# Minibinder mutations against a DUF1543 domain-containing protein

A phenylalanine in a loop of the target, a DUF1543 domain-containing protein, lay among side chains from a loop, a helix and two strands of a 94-residue minibinder. All structures and effects on binding described here came from computer prediction, not from experiment.

Target sequence: MLKLYNVHCGFYDKTVTGGLFEGHTNILVVADSFADAKNKIKGKSEFKRLKMHIDGIQEIDTVDGYAISLKEQPALANTTVLKRQKYGSTKAETLTFKD

Starting binder: GPSWYLEVIGTAEIDSKKLRRAYERFVRLMDEREEKGLADLPFSPELLEAFRELRDAFKEEKRRAREEGDEDLARLKVRISGPRGNVQYTKLLD

Predicted structure:
């Protein structure tokens, strides 16, 4: 039975931060098991290209009293993020120096 | 406003001109990058150099603090973070 998995991935992107900062991202996959989810994420071209590592995998079953069900839509073959809200920093901390 | 930010863990007041200059240069370059609309591009060579100088100055100051028993400074940590698309970039200086 297919289930929804959230895979938390980390990587060091030499082109963005010279490899000095760690990048983190979450990638959703549909899979039969934790092992299947792990194999599917490792097969993704971006995961390979960025030499990502898996920090964690979550099987998402229920949220706030709602069961998650999957409906197959073959015409929507690629994972897409259709809407995104961007949030800026609300308050930045600073180092304090003696005058 | 800028999308990058610092998180400061601890309450030390720093008495180091070298660290102050490295920090102020790094902050200026990060803010200029945001202002020029370049936040989605890779760090420039100049920005990478500024970060390395900050990192190294912070390390030096932390080593001095531990040797001299300045516990507040010895415990100070700084996390530098910024989102770009679906990725959160972060670096902890400790």
């Amino acid at each position: 039975m297919l289930k929804l998995y959230n895979v938390h991935c980390g990587f060091y992107d030499k082109t963005v931060t010279g490899g000095l900062f760690e990048g983190h991202t979450n990638i959703l996959v549909v899979a039969d098991s934790f092992a299947d989810a792990k194999n599917k994420i490792k097969g993704k071209s971006e995961f390979k290209r960025l030499k990502m590592h898996i920090d964690g995998i979550q099987e998402i079953d229920t949220v706030d009293g709602y069961a998650i069900s999957l409906k197959e839509q073959p015409a929507l073959a690629n994972t897409t993020v259709l809407k995104r809200q961007k949030y800026g920093s609300t308050k930045a901390e600073t180092l304090t120096f003696k005058d | 406003g800028p999308s990058w930010y610092l998180e400061v863990i601890g309450t030390a007041e720093i008495d180091s001109k070298k660290l102050r200059r490295a920090y102020e240069r790094f902050v200026r370059l990060m803010d200029e990058r945001e202002e020029k609309g370049l936040a989605d591009l890779p760090f420039s060579p100049e920005l990478l150099e500024a970060f390395r100088e900050l990192r190294d100055a912070f390390k030096e100051e932390k080593r001095r603090a531990r040797e001299e028993g300045d516990e507040d400074l010895a415990r100070l940590k700084v996390r530098i973070s910024g989102p770009r698309g679906n990725v959160q970039y972060t670096k902890l200086l400790d």

That residue, target Phe21, formed a largely nonpolar patch with Val16, Thr17 and Leu20. Beside it, the binder's third strand paired with the backbone of target Glu22 and His24. The target's tail, Glu93 to Asp99, ran along the binder's first strand, the following loop and the first helix.

## Leu38→Glu and Lys91→Ala

Binder Leu38, in a loop, had no lasting contact with the target, while Lys91, in the third strand, rested against target Phe21. Together the mutations were expected to enhance affinity, and both were carried forward. Ala91 still touched Phe21 and Glu38 found no steady partner, so the contacts neither explained the gain nor credited either mutation.

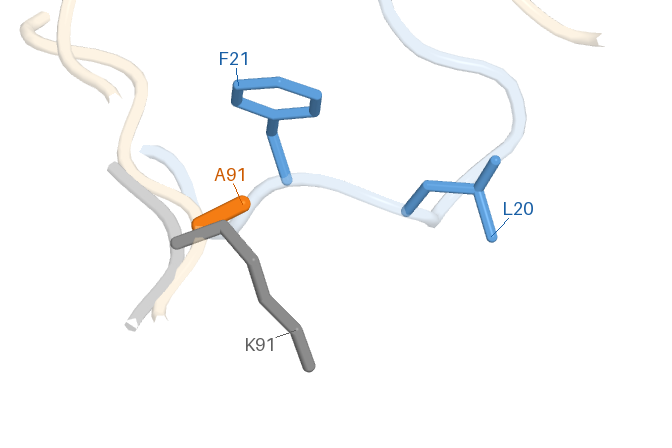
Binder Lys91→Ala beside target Leu20 and Phe21, with the old side chain gray, the new one orange and target residues blue. Throughout, dashed lines are the polar contacts of just the one model drawn; a bond that most other predictions lack is treated as absent in the text.

## Val8→Trp and Phe51→Tyr

In the binder's first strand, Val8 touched target Glu93 and hydrogen-bonded to it through its own backbone. Phe51, in the second helix, met target Leu20 and Phe21. This design was expected to reduce affinity relative to the best design so far and was dropped.

Tyr51 kept both neighbors, but Trp8 lost its contact, and binder Arg20 and Tyr23 lost hydrogen bonds to the tail's backbone. The bulky indole may have disturbed the tail, although a cost from the tyrosine hydroxyl could not be excluded.

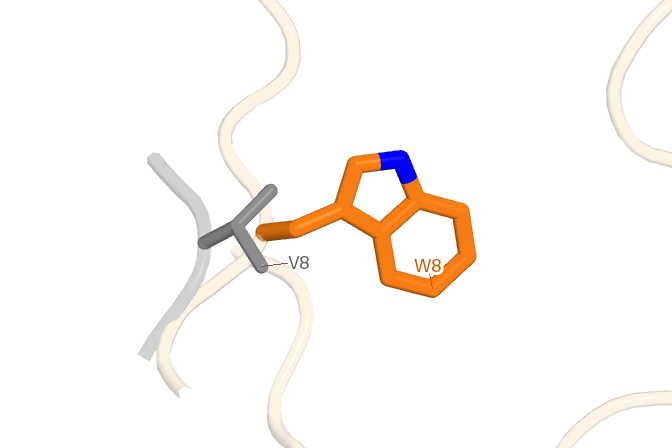
Binder Val8→Trp, with the old binder laid onto the new pose and no target residue near enough to draw.

## Thr90→Leu

Binder Thr90, in the third strand, paired backbone to backbone with target Glu22. Leucine was expected to reduce affinity sharply and was rejected. The binder could no longer be placed reliably, leaving its contacts unknown. Threonine's β-branched side chain favors an extended backbone, so it may have supported the pairing.

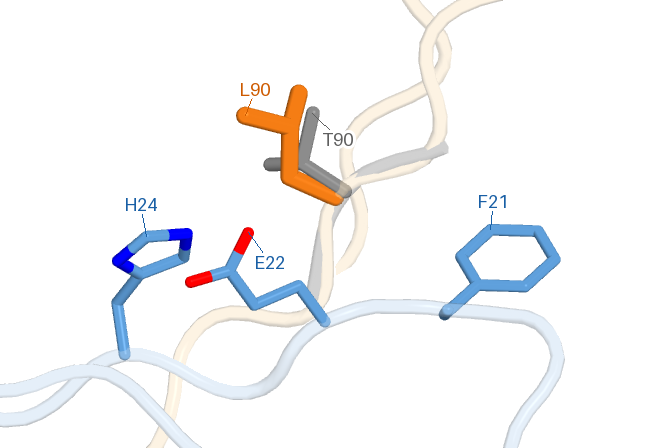
Binder Thr90→Leu with target Phe21, Glu22 and His24.

## Gly1→Leu

The binder's N-terminal glycine only brushed target Gly88 and Ser89. The mutation was expected to reduce affinity, so glycine stayed. Leu1 made no persistent contact, while binder Glu13 and Leu19 gained contact with target Phe97. These changes did not explain the loss.

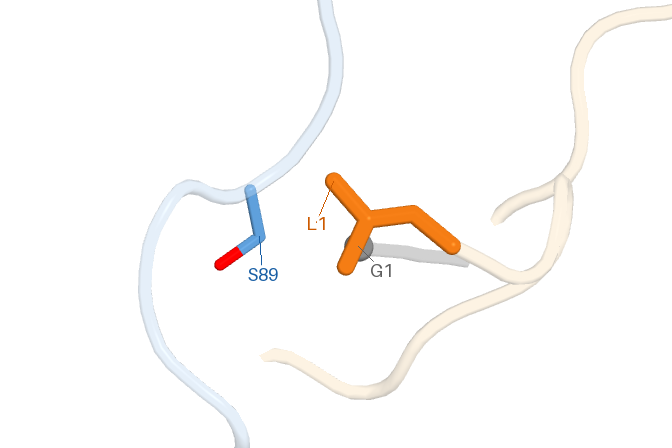
Binder Gly1→Leu near target Ser89.

## Gly82→Phe

Gly82, in the binder's second strand, had no regular partner on the target. Phenylalanine here was expected to enhance affinity and joined the best design so far. Its ring reached target Val16, Thr17 and Phe21, probably filling space that glycine had left over the nonpolar patch. The gain came although binder Leu48 lost contact with target Gly18, and binder Tyr89 with target Thr17.

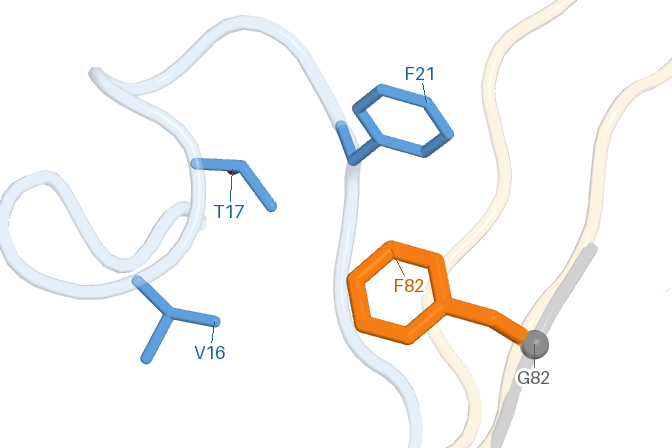
Binder Gly82→Phe with target Val16, Thr17 and Phe21.

## Ala91→Thr

Binder Ala91 lay against target Phe21 from the third strand. With threonine, predicted affinity was about the same, and alanine remained. Thr91 held that contact and added a hydrogen bond to the backbone of target Leu20, perhaps merely replacing one to water.

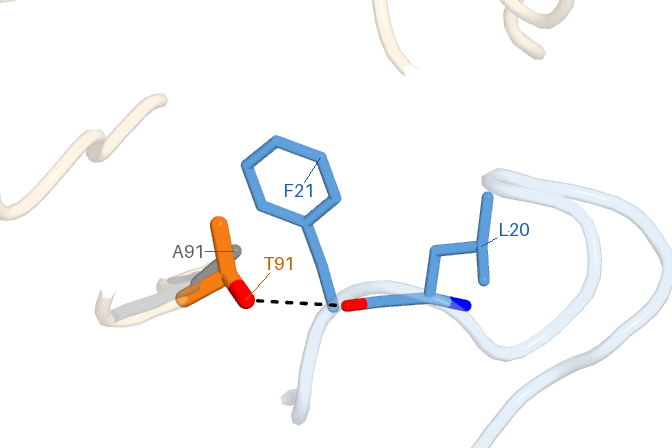
Binder Ala91→Thr beside target Leu20 and Phe21.

## Glu13→Asn and Arg20→Leu

Binder loop residue Glu13 touched target Thr96, Phe97 and Lys98. Arg20, in the first helix, leaned on target Phe97 and formed a salt bridge with Asp99. The pair was expected to leave affinity essentially unchanged and was not kept. Asn13 touched only Lys98, and the new leucine only Phe97. The salt bridge was apparently worth little, as is common for charges exposed to water.

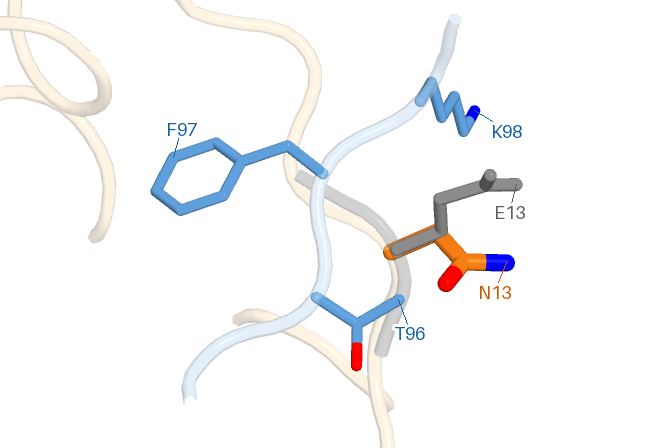
Binder Glu13→Asn along target Thr96, Phe97 and Lys98.

## Arg20→Tyr

Binder Arg20, with its contacts to target Phe97 and Asp99, was next mutated alone. No clear change in affinity was predicted, and arginine stayed. Tyr20 lost the salt bridge but still met Phe97, while binder Val8 gained contact with target Leu95. Covering the Phe97 ring seemed sufficient at this position.

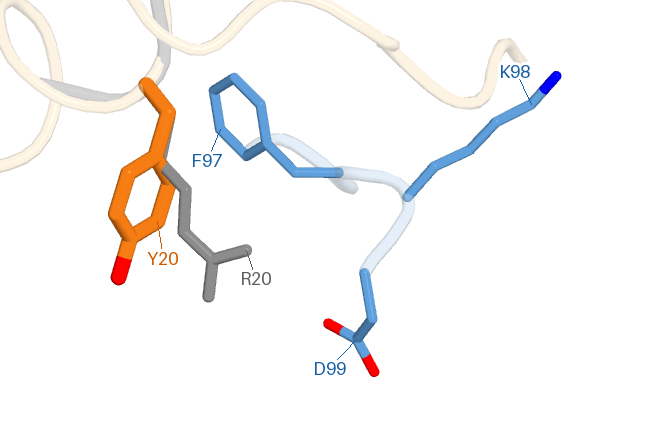
Binder Arg20→Tyr with target Phe97, Lys98 and Asp99.

## Ile14→Gln and Arg20→Leu

Binder loop residue Ile14 lay against target Leu95 and Phe97 and shared backbone hydrogen bonds with Thr96 and Lys98. Binder Arg20 met Phe97 and Asp99. Expected affinity held level, and neither mutation was adopted. Gln14 lost Leu95 and the salt bridge disappeared, but both new residues touched Phe97. The backbone bonds survived, which may explain why a polar side chain was tolerated.

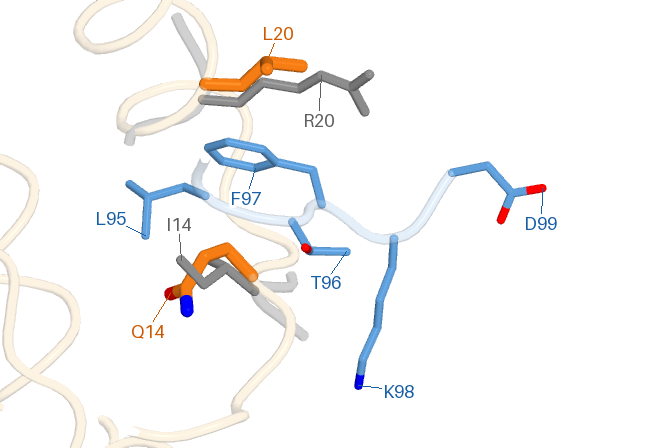
Binder Ile14→Gln and Arg20→Leu along target Leu95 to Asp99.

## Ala12→Ser

Ala12, in the same binder loop, grazed target Thr96. Serine made no appreciable difference to predicted affinity and was left out. It too only skimmed Thr96, suggesting that the hydroxyl had little to engage.

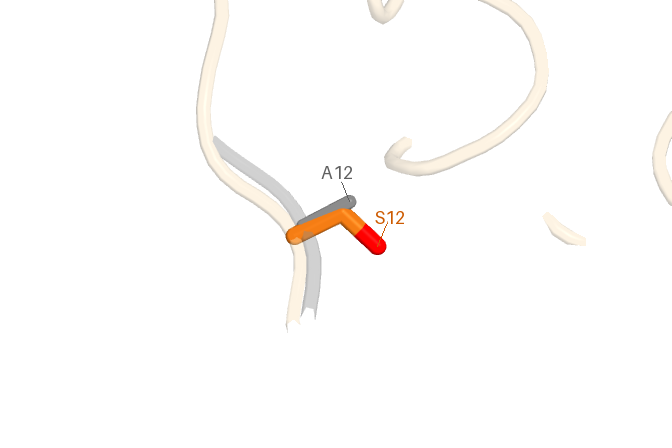
Binder Ala12→Ser, with no target residue close enough to show.

## Ser3→Asp

Near the binder's N-terminus, Ser3 lightly touched target Tyr87 and Ser89. The design was expected to bind about as well as the best design so far, which stood. Asp3 formed a salt bridge with target Lys86, while binder Glu13 lost target Phe97. A charge pair on a presumably mobile end may have offered little net benefit.

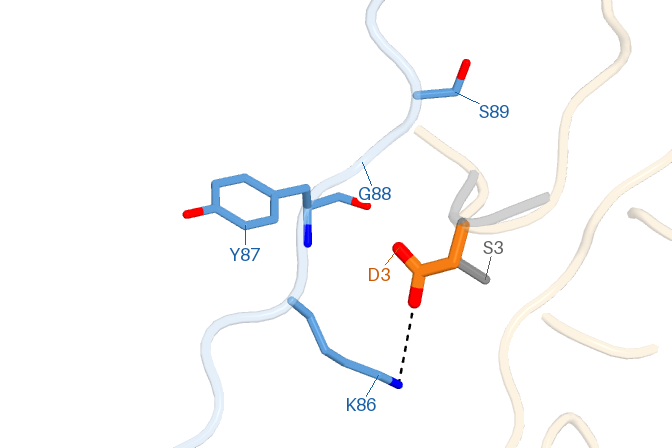
Binder Ser3→Asp with target Lys86, Tyr87, Gly88 and Ser89.

## Ile14→Phe and Arg52→Ser

Binder Ile14 held the tail from Leu95 to Lys98, and Arg52, in the second helix, rested on target Leu20. Predicted affinity hardly moved, and the pair was set aside. Phe14 reproduced isoleucine's packing and backbone bonds, whereas Ser52 scarcely reached Leu20. Both positions seemed tolerant, though opposing effects could have cancelled.

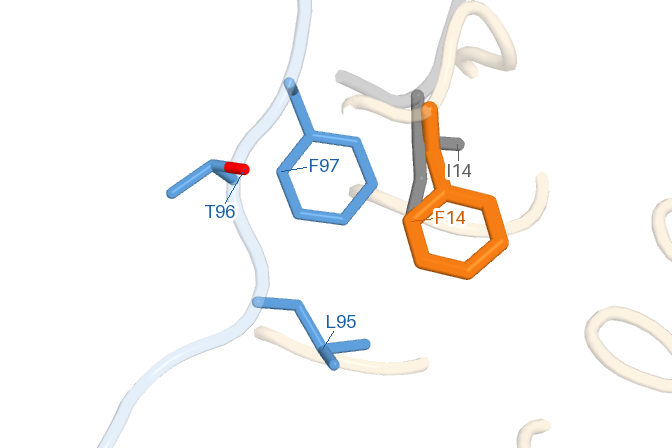
Binder Ile14→Phe beside target Leu95, Thr96 and Phe97.

## Phe82→Leu

From the second strand, binder Phe82 spanned target Val16, Thr17 and Phe21. Changing it to leucine was expected to reduce affinity, so phenylalanine was retained. Leu82 reached only Phe21. Among other shifts, binder Tyr89 gained a hydrogen bond to target Asp13, and binder Pro2 lost a backbone bond to target Ser89. Since both glycine and leucine fell short of phenylalanine, the ring's broader coverage probably mattered.

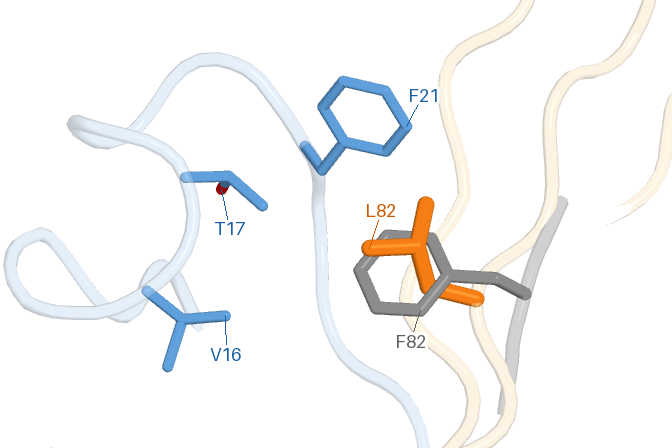
Binder Phe82→Leu with target Val16, Thr17 and Phe21.

## Ala12→Asn

Binder Ala12 had only a glancing contact with target Thr96. Asparagine was expected to leave affinity much as it was, and alanine stayed. Like serine, it remained at the edge of Thr96, consistent with a peripheral loop position.

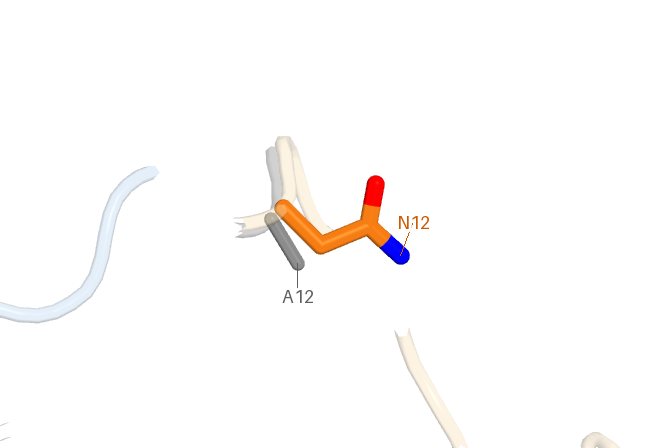
Binder Ala12→Asn, with no target residue within drawing distance.

## Ile14→Lys and Phe43→Trp

Binder Ile14 touched target Leu95 and Phe97 and bonded to the tail's backbone. Phe43, in another binder loop, shared a backbone hydrogen bond with target Val16 and pressed against Thr17 and Phe21. The combination was expected to reduce affinity greatly and was discarded.

No trustworthy arrangement of the complex emerged. Tryptophan may have crowded the Phe21 patch, or lysine's charge may have been unwelcome near target Lys98. The earlier tolerance at position 14 cast some suspicion on Trp43, but neither mutation was tried alone.

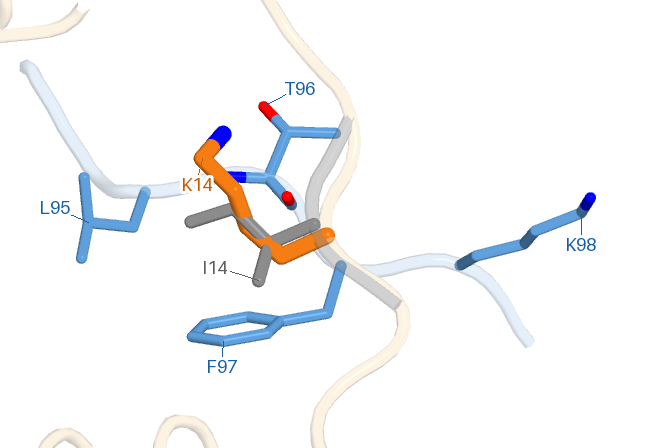
Binder Ile14→Lys, laid onto the earlier design's pose, with target Leu95 to Lys98.

## Asp15→Trp

Binder loop residue Asp15 touched target Lys98. Modelled affinity was similar with tryptophan, which was not carried forward. Trp15 reached both Lys98 and Asp99, but binder Ile14 lost its backbone bond to target Thr96 and binder Glu13 lost Phe97, possibly offsetting the added surface.

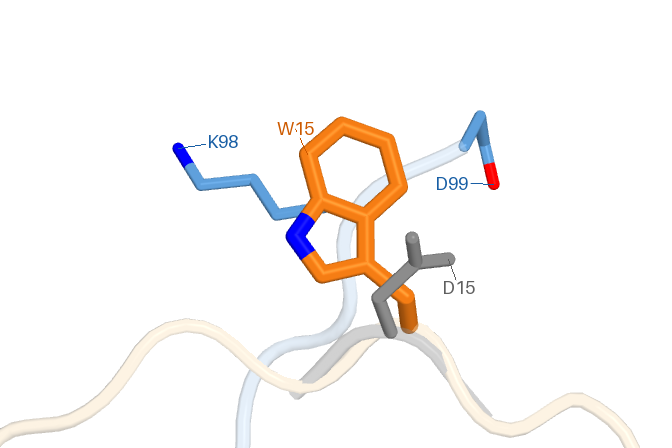
Binder Asp15→Trp near target Lys98 and Asp99.

## Leu48→Ile

Leu48, in the binder's second helix, sat against target Thr17. Its isomer isoleucine was expected to enhance affinity and was kept. Ile48 touched the same residue, so the contacts did not account for the gain. Branching nearer the backbone may have given a closer fit.

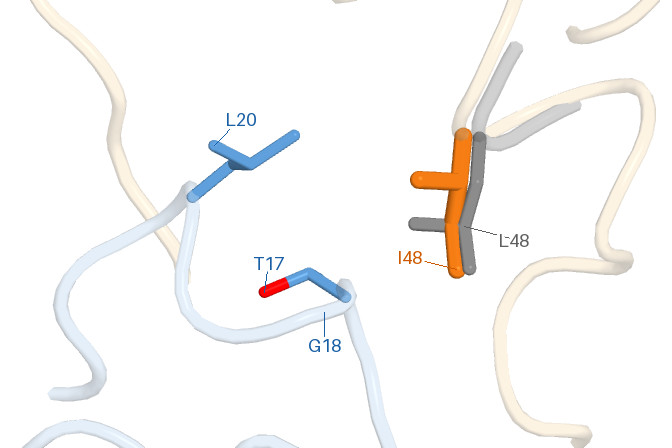
Binder Leu48→Ile with target Thr17, Gly18 and Leu20.

## Leu38→Glu, Leu48→Ile, Gly82→Phe and Lys91→Ala together

The best design overall carried these four mutations. Together they were expected to enhance affinity greatly over the start, and the interface was predicted with confidence.

Final binder: GPSWYLEVIGTAEIDSKKLRRAYERFVRLMDEREEKGEADLPFSPELIEAFRELRDAFKEEKRRAREEGDEDLARLKVRISFPRGNVQYTALLD

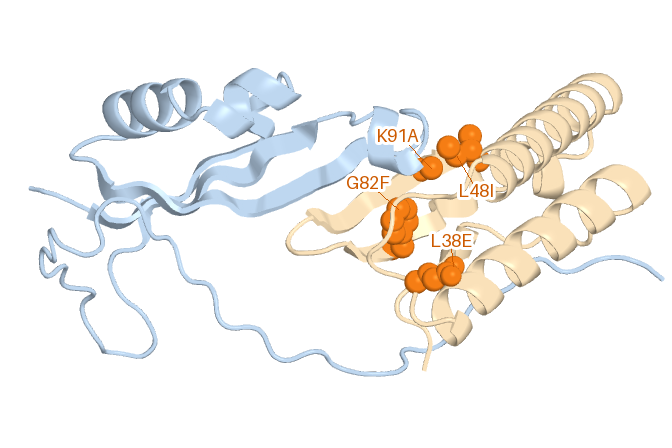
The final complex, with the target pale blue, the binder pale orange and side chains that differ from the start as orange spheres.

The predictions favored close nonpolar coverage of target Val16, Thr17 and Phe21. The clearest preferences were phenylalanine at binder position 82, which touched Thr17 and Phe21 in the final complex, and isoleucine over leucine at 48. Binder Phe43, Phe51, Ile80 and Tyr89 completed the surroundings of Phe21, though none was mutated alone. Alanine and threonine served equally at 91. Binder Gln88 and Thr90 paired with the target's strand, and threonine was strongly preferred to leucine at 90.

Along the tail, the favored design kept backbone hydrogen bonds from binder positions 8 and 14, with Ile14, Leu19, Arg20 and Tyr23 around target Phe97. Side chains were more interchangeable here: glutamine or phenylalanine was tolerated at 14 in paired mutations, and leucine or tyrosine could stand in at 20. An extra salt bridge at 3 or hydrogen bond at 91 brought no predicted gain.

The predictions argued against leucine at binder positions 1, 82 and 90, against Trp8 combined with Tyr51, and strongly against Lys14 combined with Trp43.